Interviewer: The target is acylphosphatase from Treponema sp.: MKKRMQYRFTGTVQGVGFRYTACHLAAALSLTGWVYNDWDGSVLMQAQGEEENLLLLLQRLELNDRFIQIEQIEQEELPFDANERSFEVKD

The starting binder is: SRRRRRALRRARRQLRNNRADYRFMRRVYRGRLEDSELAAILSEDEDSRRLFLRNMRRARRKIRRLRRRIRELLRR

Designer: Every structure and outcome here is predicted; nothing is measured.

Interviewer: True or false: N17K with S36L would outperform the starting design, our incumbent.

Designer: False, it is predicted to fall far behind. Binder Asn17 in helix 1 grazes target Gln14, Arg19 and Asn37, while loop residue Ser36 rests on target Phe67. The variant has no reliable pose, leaving the cause unclear.

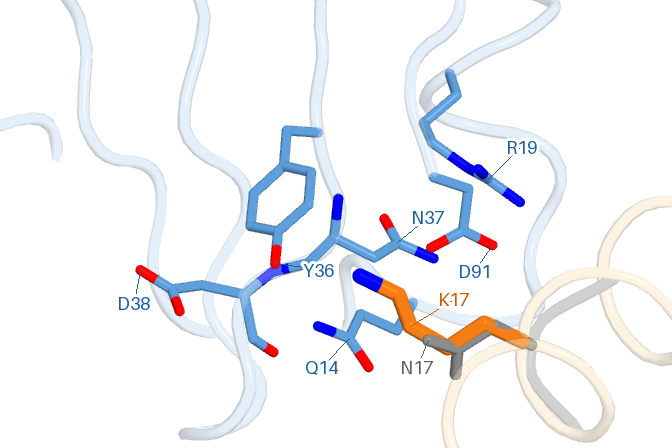
N17K overlaid on the earlier pose near target Gln14, Arg19 and Asn37, with the old side chain gray, the new orange and target residues blue. Only one of the repeated predictions is pictured each time, with dashes for its possible hydrogen bonds; the description keeps to bonds found in a majority of the models.

Interviewer: Will F24Y with N55D engage the target more strongly?

Designer: No, far less strongly, as modelled. In helix 1, Tyr24 keeps phenylalanine's contacts with target Val16, Gly17 and Phe67. In helix 3, Asp55 stays against target Tyr20 and adds a hydrogen bond to target His24. However, binder Ser36, Glu44 and Leu51 lose contacts.

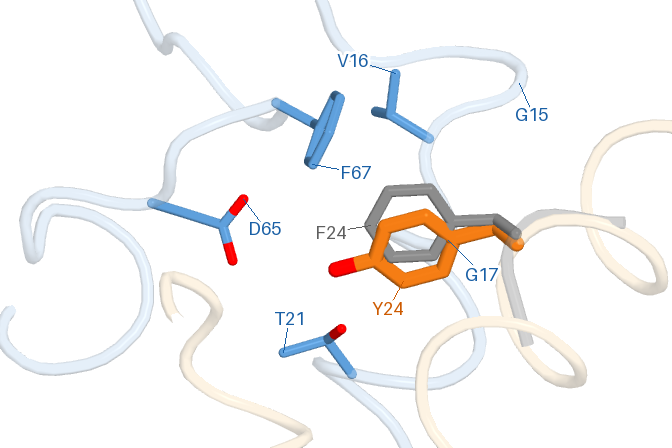
F24Y beside target Val16, Gly17 and Phe67.

Interviewer: Is N18R with L51T a gain or a loss?

Designer: Seemingly a large loss, with no dependable pose predicted. The swaps remove Asn18 in helix 1, which hydrogen-bonds to target Asp91, and Leu51 in helix 3, which lies against target His24. Either could matter.

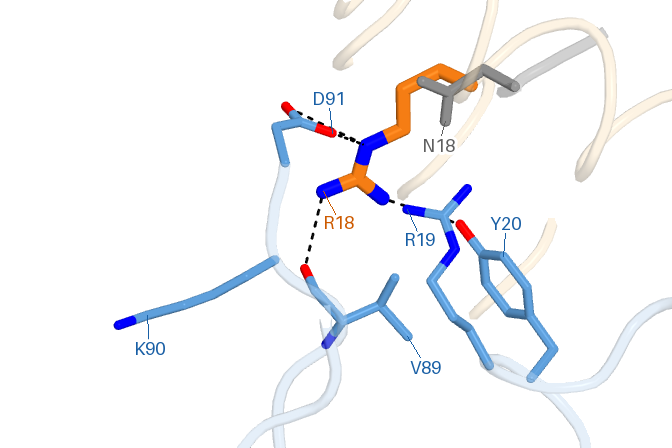
N18R near target Arg19 and Asp91.

Interviewer: True or false: D21G with L33M would beat the incumbent.

Designer: False, the prediction is far worse, without a settled pose. Asp21 in helix 1 hydrogen-bonds to the target's Gly17 backbone and forms a salt bridge with its Arg19. A glycine side chain offers neither, though replacing loop Leu33 against target Phe67 may also hurt.

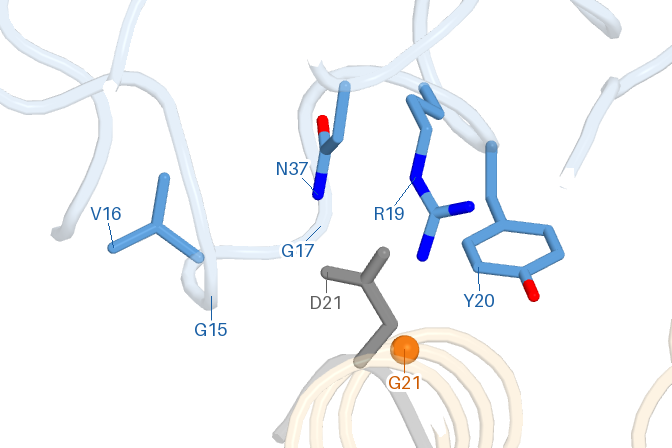
D21G beside target Gly17, Arg19 and Tyr20.

Interviewer: Will S36K with F52R strengthen binding?

Designer: No, predicted binding is much weaker. Arg52 in helix 3 touches target His24 as phenylalanine does, but Lys36 lets go of target Phe67. The binder shifts, its Leu33 also leaving Phe67 and its Glu37 losing a salt bridge to target Arg60.

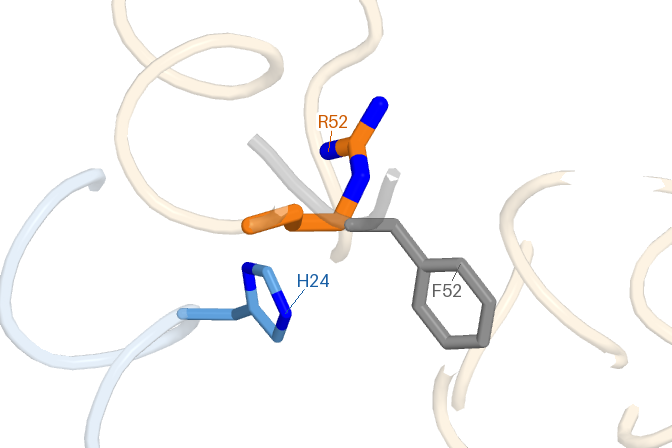
F52R against target His24.

Interviewer: N17D with L51Q: gain or loss?

Designer: A predicted loss. Asp17 now meets target Gly15, Gln51 keeps leucine's contact with target His24, and binder Asn55 bonds to that histidine. Yet binder Ser36, Glu37 and Leu38 each give up a contact, perhaps outweighing the additions.

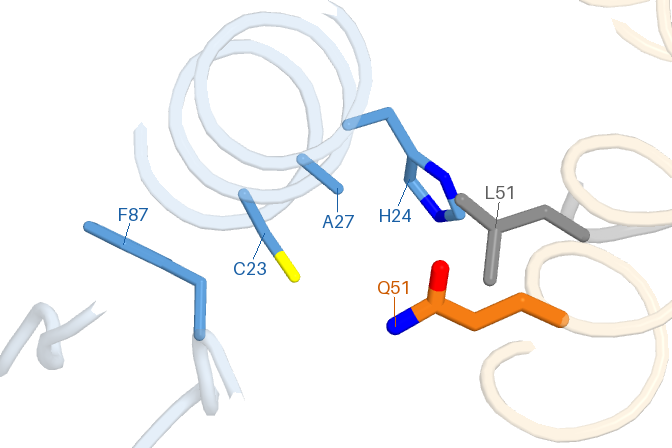
L51Q near target His24 and Ala27.

Interviewer: True or false: R13Q, S48Y and N55D together would outperform the incumbent.

Designer: False, they underperform in the prediction. Gln13 in helix 1 mostly loses arginine's contact with target Trp39, while Asp55 stays on target Tyr20. Tyr48 in helix 3 covers target His24, which serine only brushes. Binder Leu38 and Leu51 leave that histidine, possibly displaced by the ring.

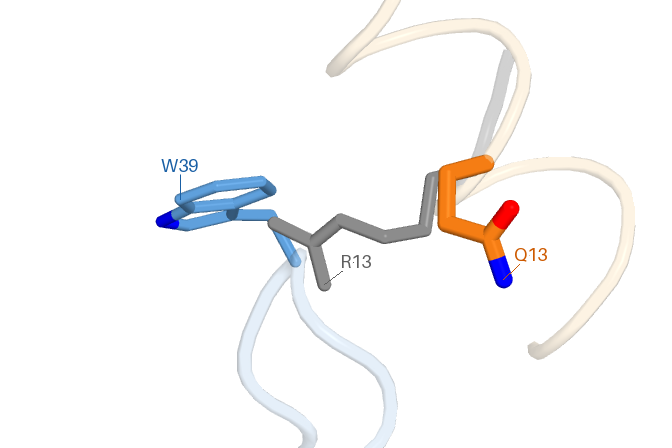
R13Q near target Trp39, with the old binder overlaid on the new pose.

Interviewer: Will L38H, S48L and N55S give a firmer hold?

Designer: No, a far weaker one is predicted, with no trustworthy pose. Leu38 in helix 2 sits against target Tyr20, Thr21 and His24, where a more polar histidine may fit badly. The helix 3 swaps border the same patch, so the cause remains open.

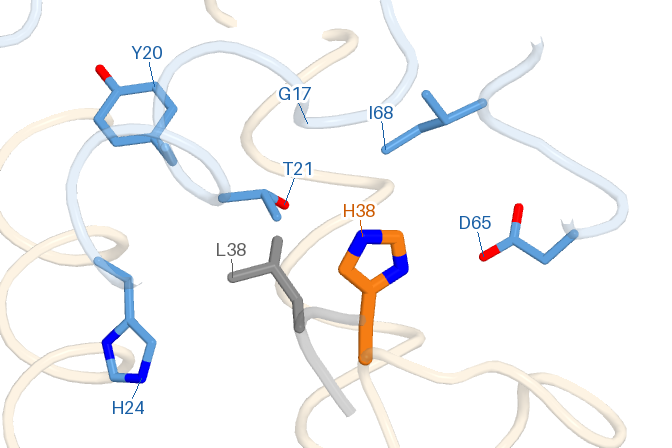
L38H among target Tyr20, Thr21 and His24.

Interviewer: Is E44R with R65N a gain or a loss?

Designer: A predicted gain, making this the new incumbent. The contacts don't explain it. In helix 2, Glu44's salt bridge with target Arg60 gives way to two positive charges close together, and binder position 65 in helix 3 has no lasting target contact either way.

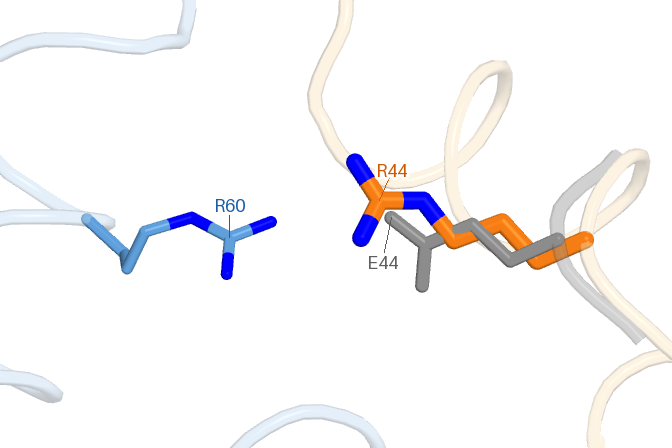
E44R beside target Arg60.

Interviewer: True or false: N17G with L38F would improve on that.

Designer: False, it is computed to do far worse. Gly17 retains only a faint contact with target Arg19. Phe38 adds target Tyr20 to leucine's neighbours, Thr21 and His24. The ring may be too bulky, or glycine may loosen helix 1.

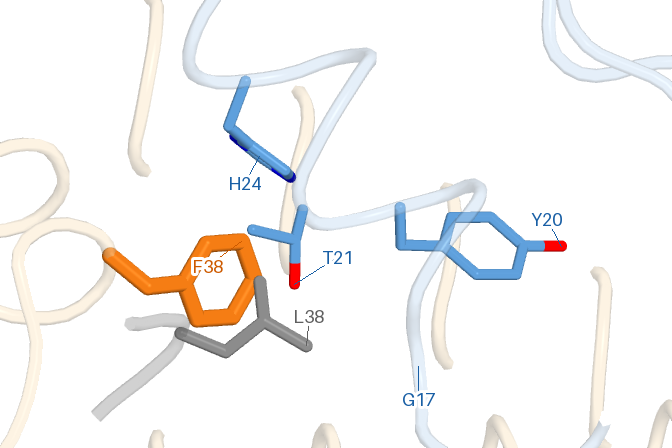
L38F against target Tyr20, Thr21 and His24.

Interviewer: Will A20G with L33I engage the target more strongly?

Designer: Yes, according to the prediction, and both swaps carry forward. Ile33 preserves the hydrophobic contact with target Phe67. In helix 1, Gly20 largely gives up alanine's contact with target Gly15, while binder Asn17 and Asp21 settle against it. Removing the methyl group may make room, although contacts with target Trp39 and Arg66 are lost.

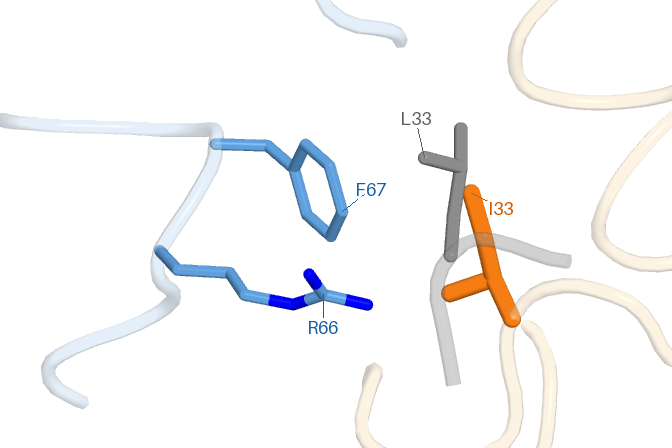
L33I near target Arg66 and Phe67.

Interviewer: F24Y, I41L and A59V together: gain or loss?

Designer: A modelled gain, and our new incumbent. Tyr24 keeps the ring contacts and adds hydrogen bonds to target Asn64 and Asp65, which suits its hydroxyl. Leu41 in helix 2 trades target Leu25 for Ala28, and Val59 in helix 3 meets target Tyr20 more fully than alanine. F24Y also appears in the losing design with N55D, so its value may depend on the accompanying swaps.

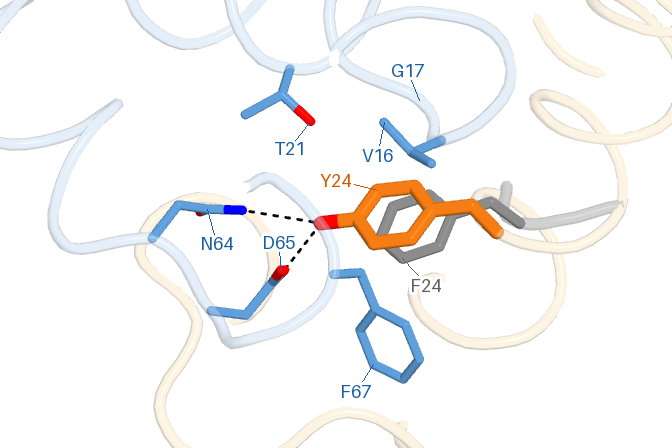
F24Y beside target Asn64, Asp65 and Phe67.

Interviewer: True or false: I33S with V59Y would outperform the incumbent.

Designer: False, it is predicted to trail badly, with no convincing pose. Serine removes hydrophobic bulk beside target Asp65 and Phe67, while tyrosine might crowd target Tyr20 where valine fits.

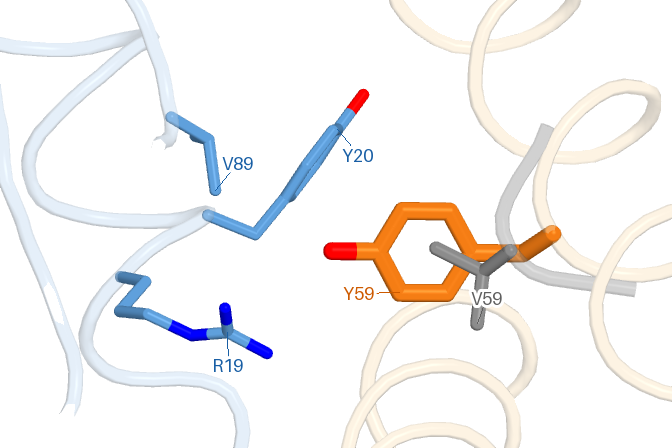
V59Y near target Arg19 and Tyr20.

Interviewer: Will N18S, R27H and N55Q tighten binding?

Designer: No, predicted binding is about the same, so the incumbent stays. In helix 1, Asn18 and Arg27 by now only skim target Arg19 and Phe67, so their replacements have little to lose. Gln55, another amide, preserves the contact with target Tyr20 and the hydrogen bond to target His24.

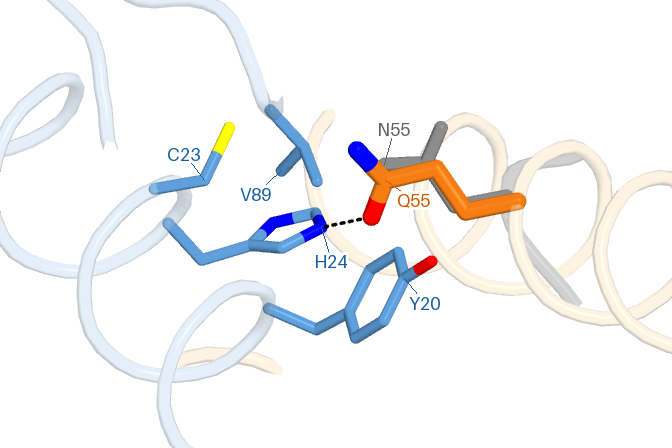
N55Q near target Tyr20 and His24.

Interviewer: Is D21R with L38Y a gain or a loss?

Designer: Seemingly a heavy loss, as no reliable pose is predicted. Binder Asp21 bonds to the target's Val16 and Gly17 backbone and pairs with its Arg19, which would probably repel an arginine. Tyr38 also brings a large ring into leucine's place against target Thr21 and His24.

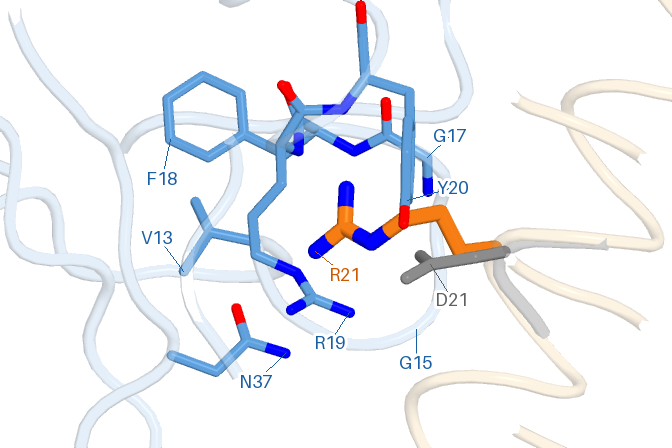
D21R overlaid on the earlier pose near target Gly17 and Arg19.

Interviewer: True or false: S48N with K62I would beat the incumbent.

Designer: True, it is predicted to outperform and takes over. Asn48 reaches further than serine, hydrogen-bonding to target His24 and its backbone. In helix 3, Ile62 mostly drops lysine's contact with target Asp91, while binder Arg58 gains hydrogen bonds to target Tyr20 and the Val89 backbone. Either swap could be responsible.

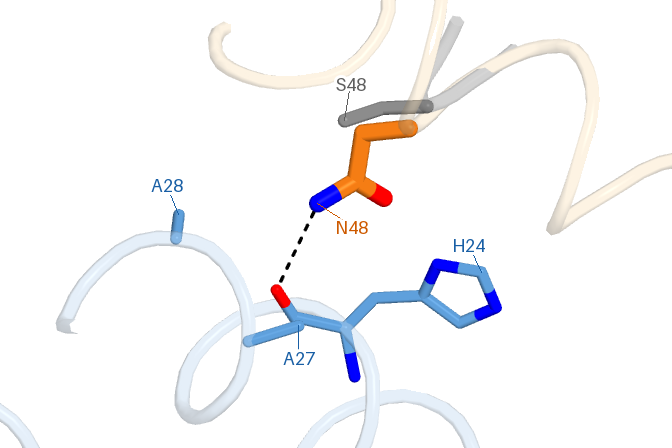
S48N near target His24, Ala27 and Ala28.

Interviewer: Will M25L with R58H engage the target more strongly?

Designer: No, less strongly in the model. Leu25 in helix 1 touches target Tyr20 as methionine does. His58, shorter and mostly neutral, loses arginine's hydrogen bonds and its salt bridge to target Asp91, a plausible cause. Binder Tyr24 also loses its bond to target Asn64.

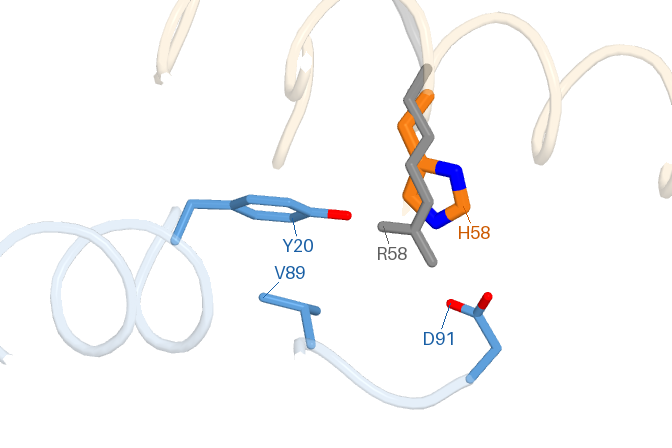
R58H near target Tyr20, Val89 and Asp91.

Interviewer: D21N with L51M: gain or loss?

Designer: A large predicted loss, with no settled pose. Asn21 resembles aspartate in shape but lacks the charge to pair with target Arg19. That seems the likelier problem, though Met51 also replaces a leucine resting on target His24.

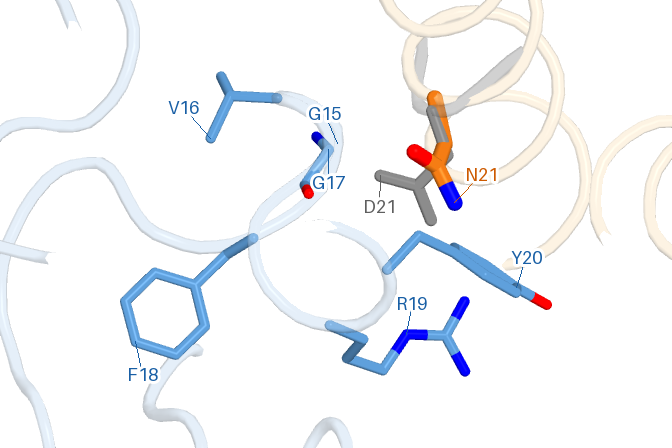
D21N overlaid on the earlier pose near target Val16, Gly17 and Arg19.

Interviewer: True or false: S36T with N48Y would outperform the incumbent.

Designer: False, it is expected to do far worse. Thr36 loses serine's hydrogen bond to target Asn64, and Tyr48 touches target His24 without asparagine's hydrogen bonds. Binder Glu37 regains its salt bridge with target Arg60, apparently too little to compensate.

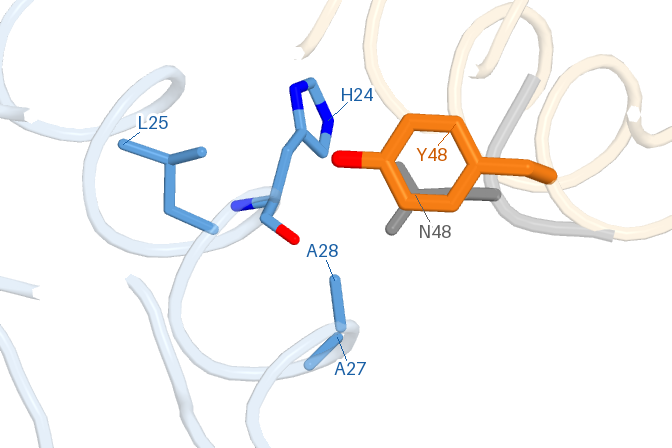
N48Y near target His24 and Ala28.

Interviewer: Which design comes out best overall?

Designer: The one carrying A20G, F24Y, L33I, I41L, E44R, S48N, A59V, K62I and R65N. It is predicted to bind far better than the start, with a confidently modelled interface: SRRRRRALRRARRQLRNNRGDYRYMRRVYRGRIEDSELAALLSRDEDNRRLFLRNMRRVRRIIRNLRRRIRELLRR

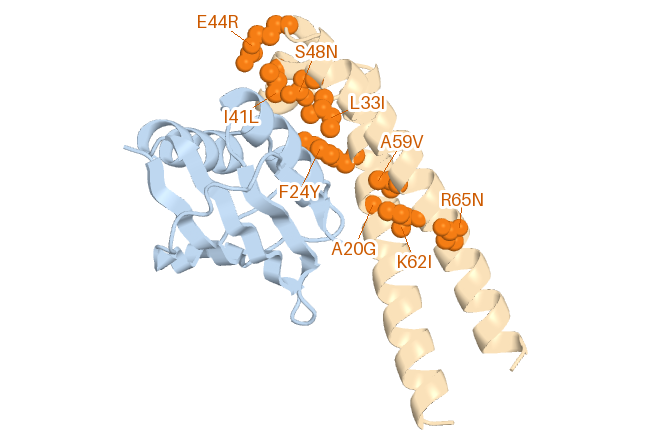
The final complex, with the target pale blue, the binder pale orange and changed side chains as orange spheres.

Interviewer: What does this target want from a binder?

Designer: The predictions favor aspartate at binder position 21, facing the target's Val16–Gly17 backbone and Arg19. They favor Tyr24 and a hydrophobic residue at 33 against target Phe67, with the tyrosine and small Ser36 bonding to target Asn64.

Around target His24, they favor binder Leu38, Leu51 and Phe52 for packing, and amides at 48 and 55 for hydrogen bonds. Binder Leu41 covers target Leu25 and Ala28, Met25 and Val59 meet target Tyr20, and Arg58 reaches target Tyr20, Val89 and Asp91.

Designs fare worse when they lose the charge at binder position 21, put rings at 38 or 48, enlarge Ser36 or place aspartate at 55. Because the swaps always come in groups, each of these preferences is an inference.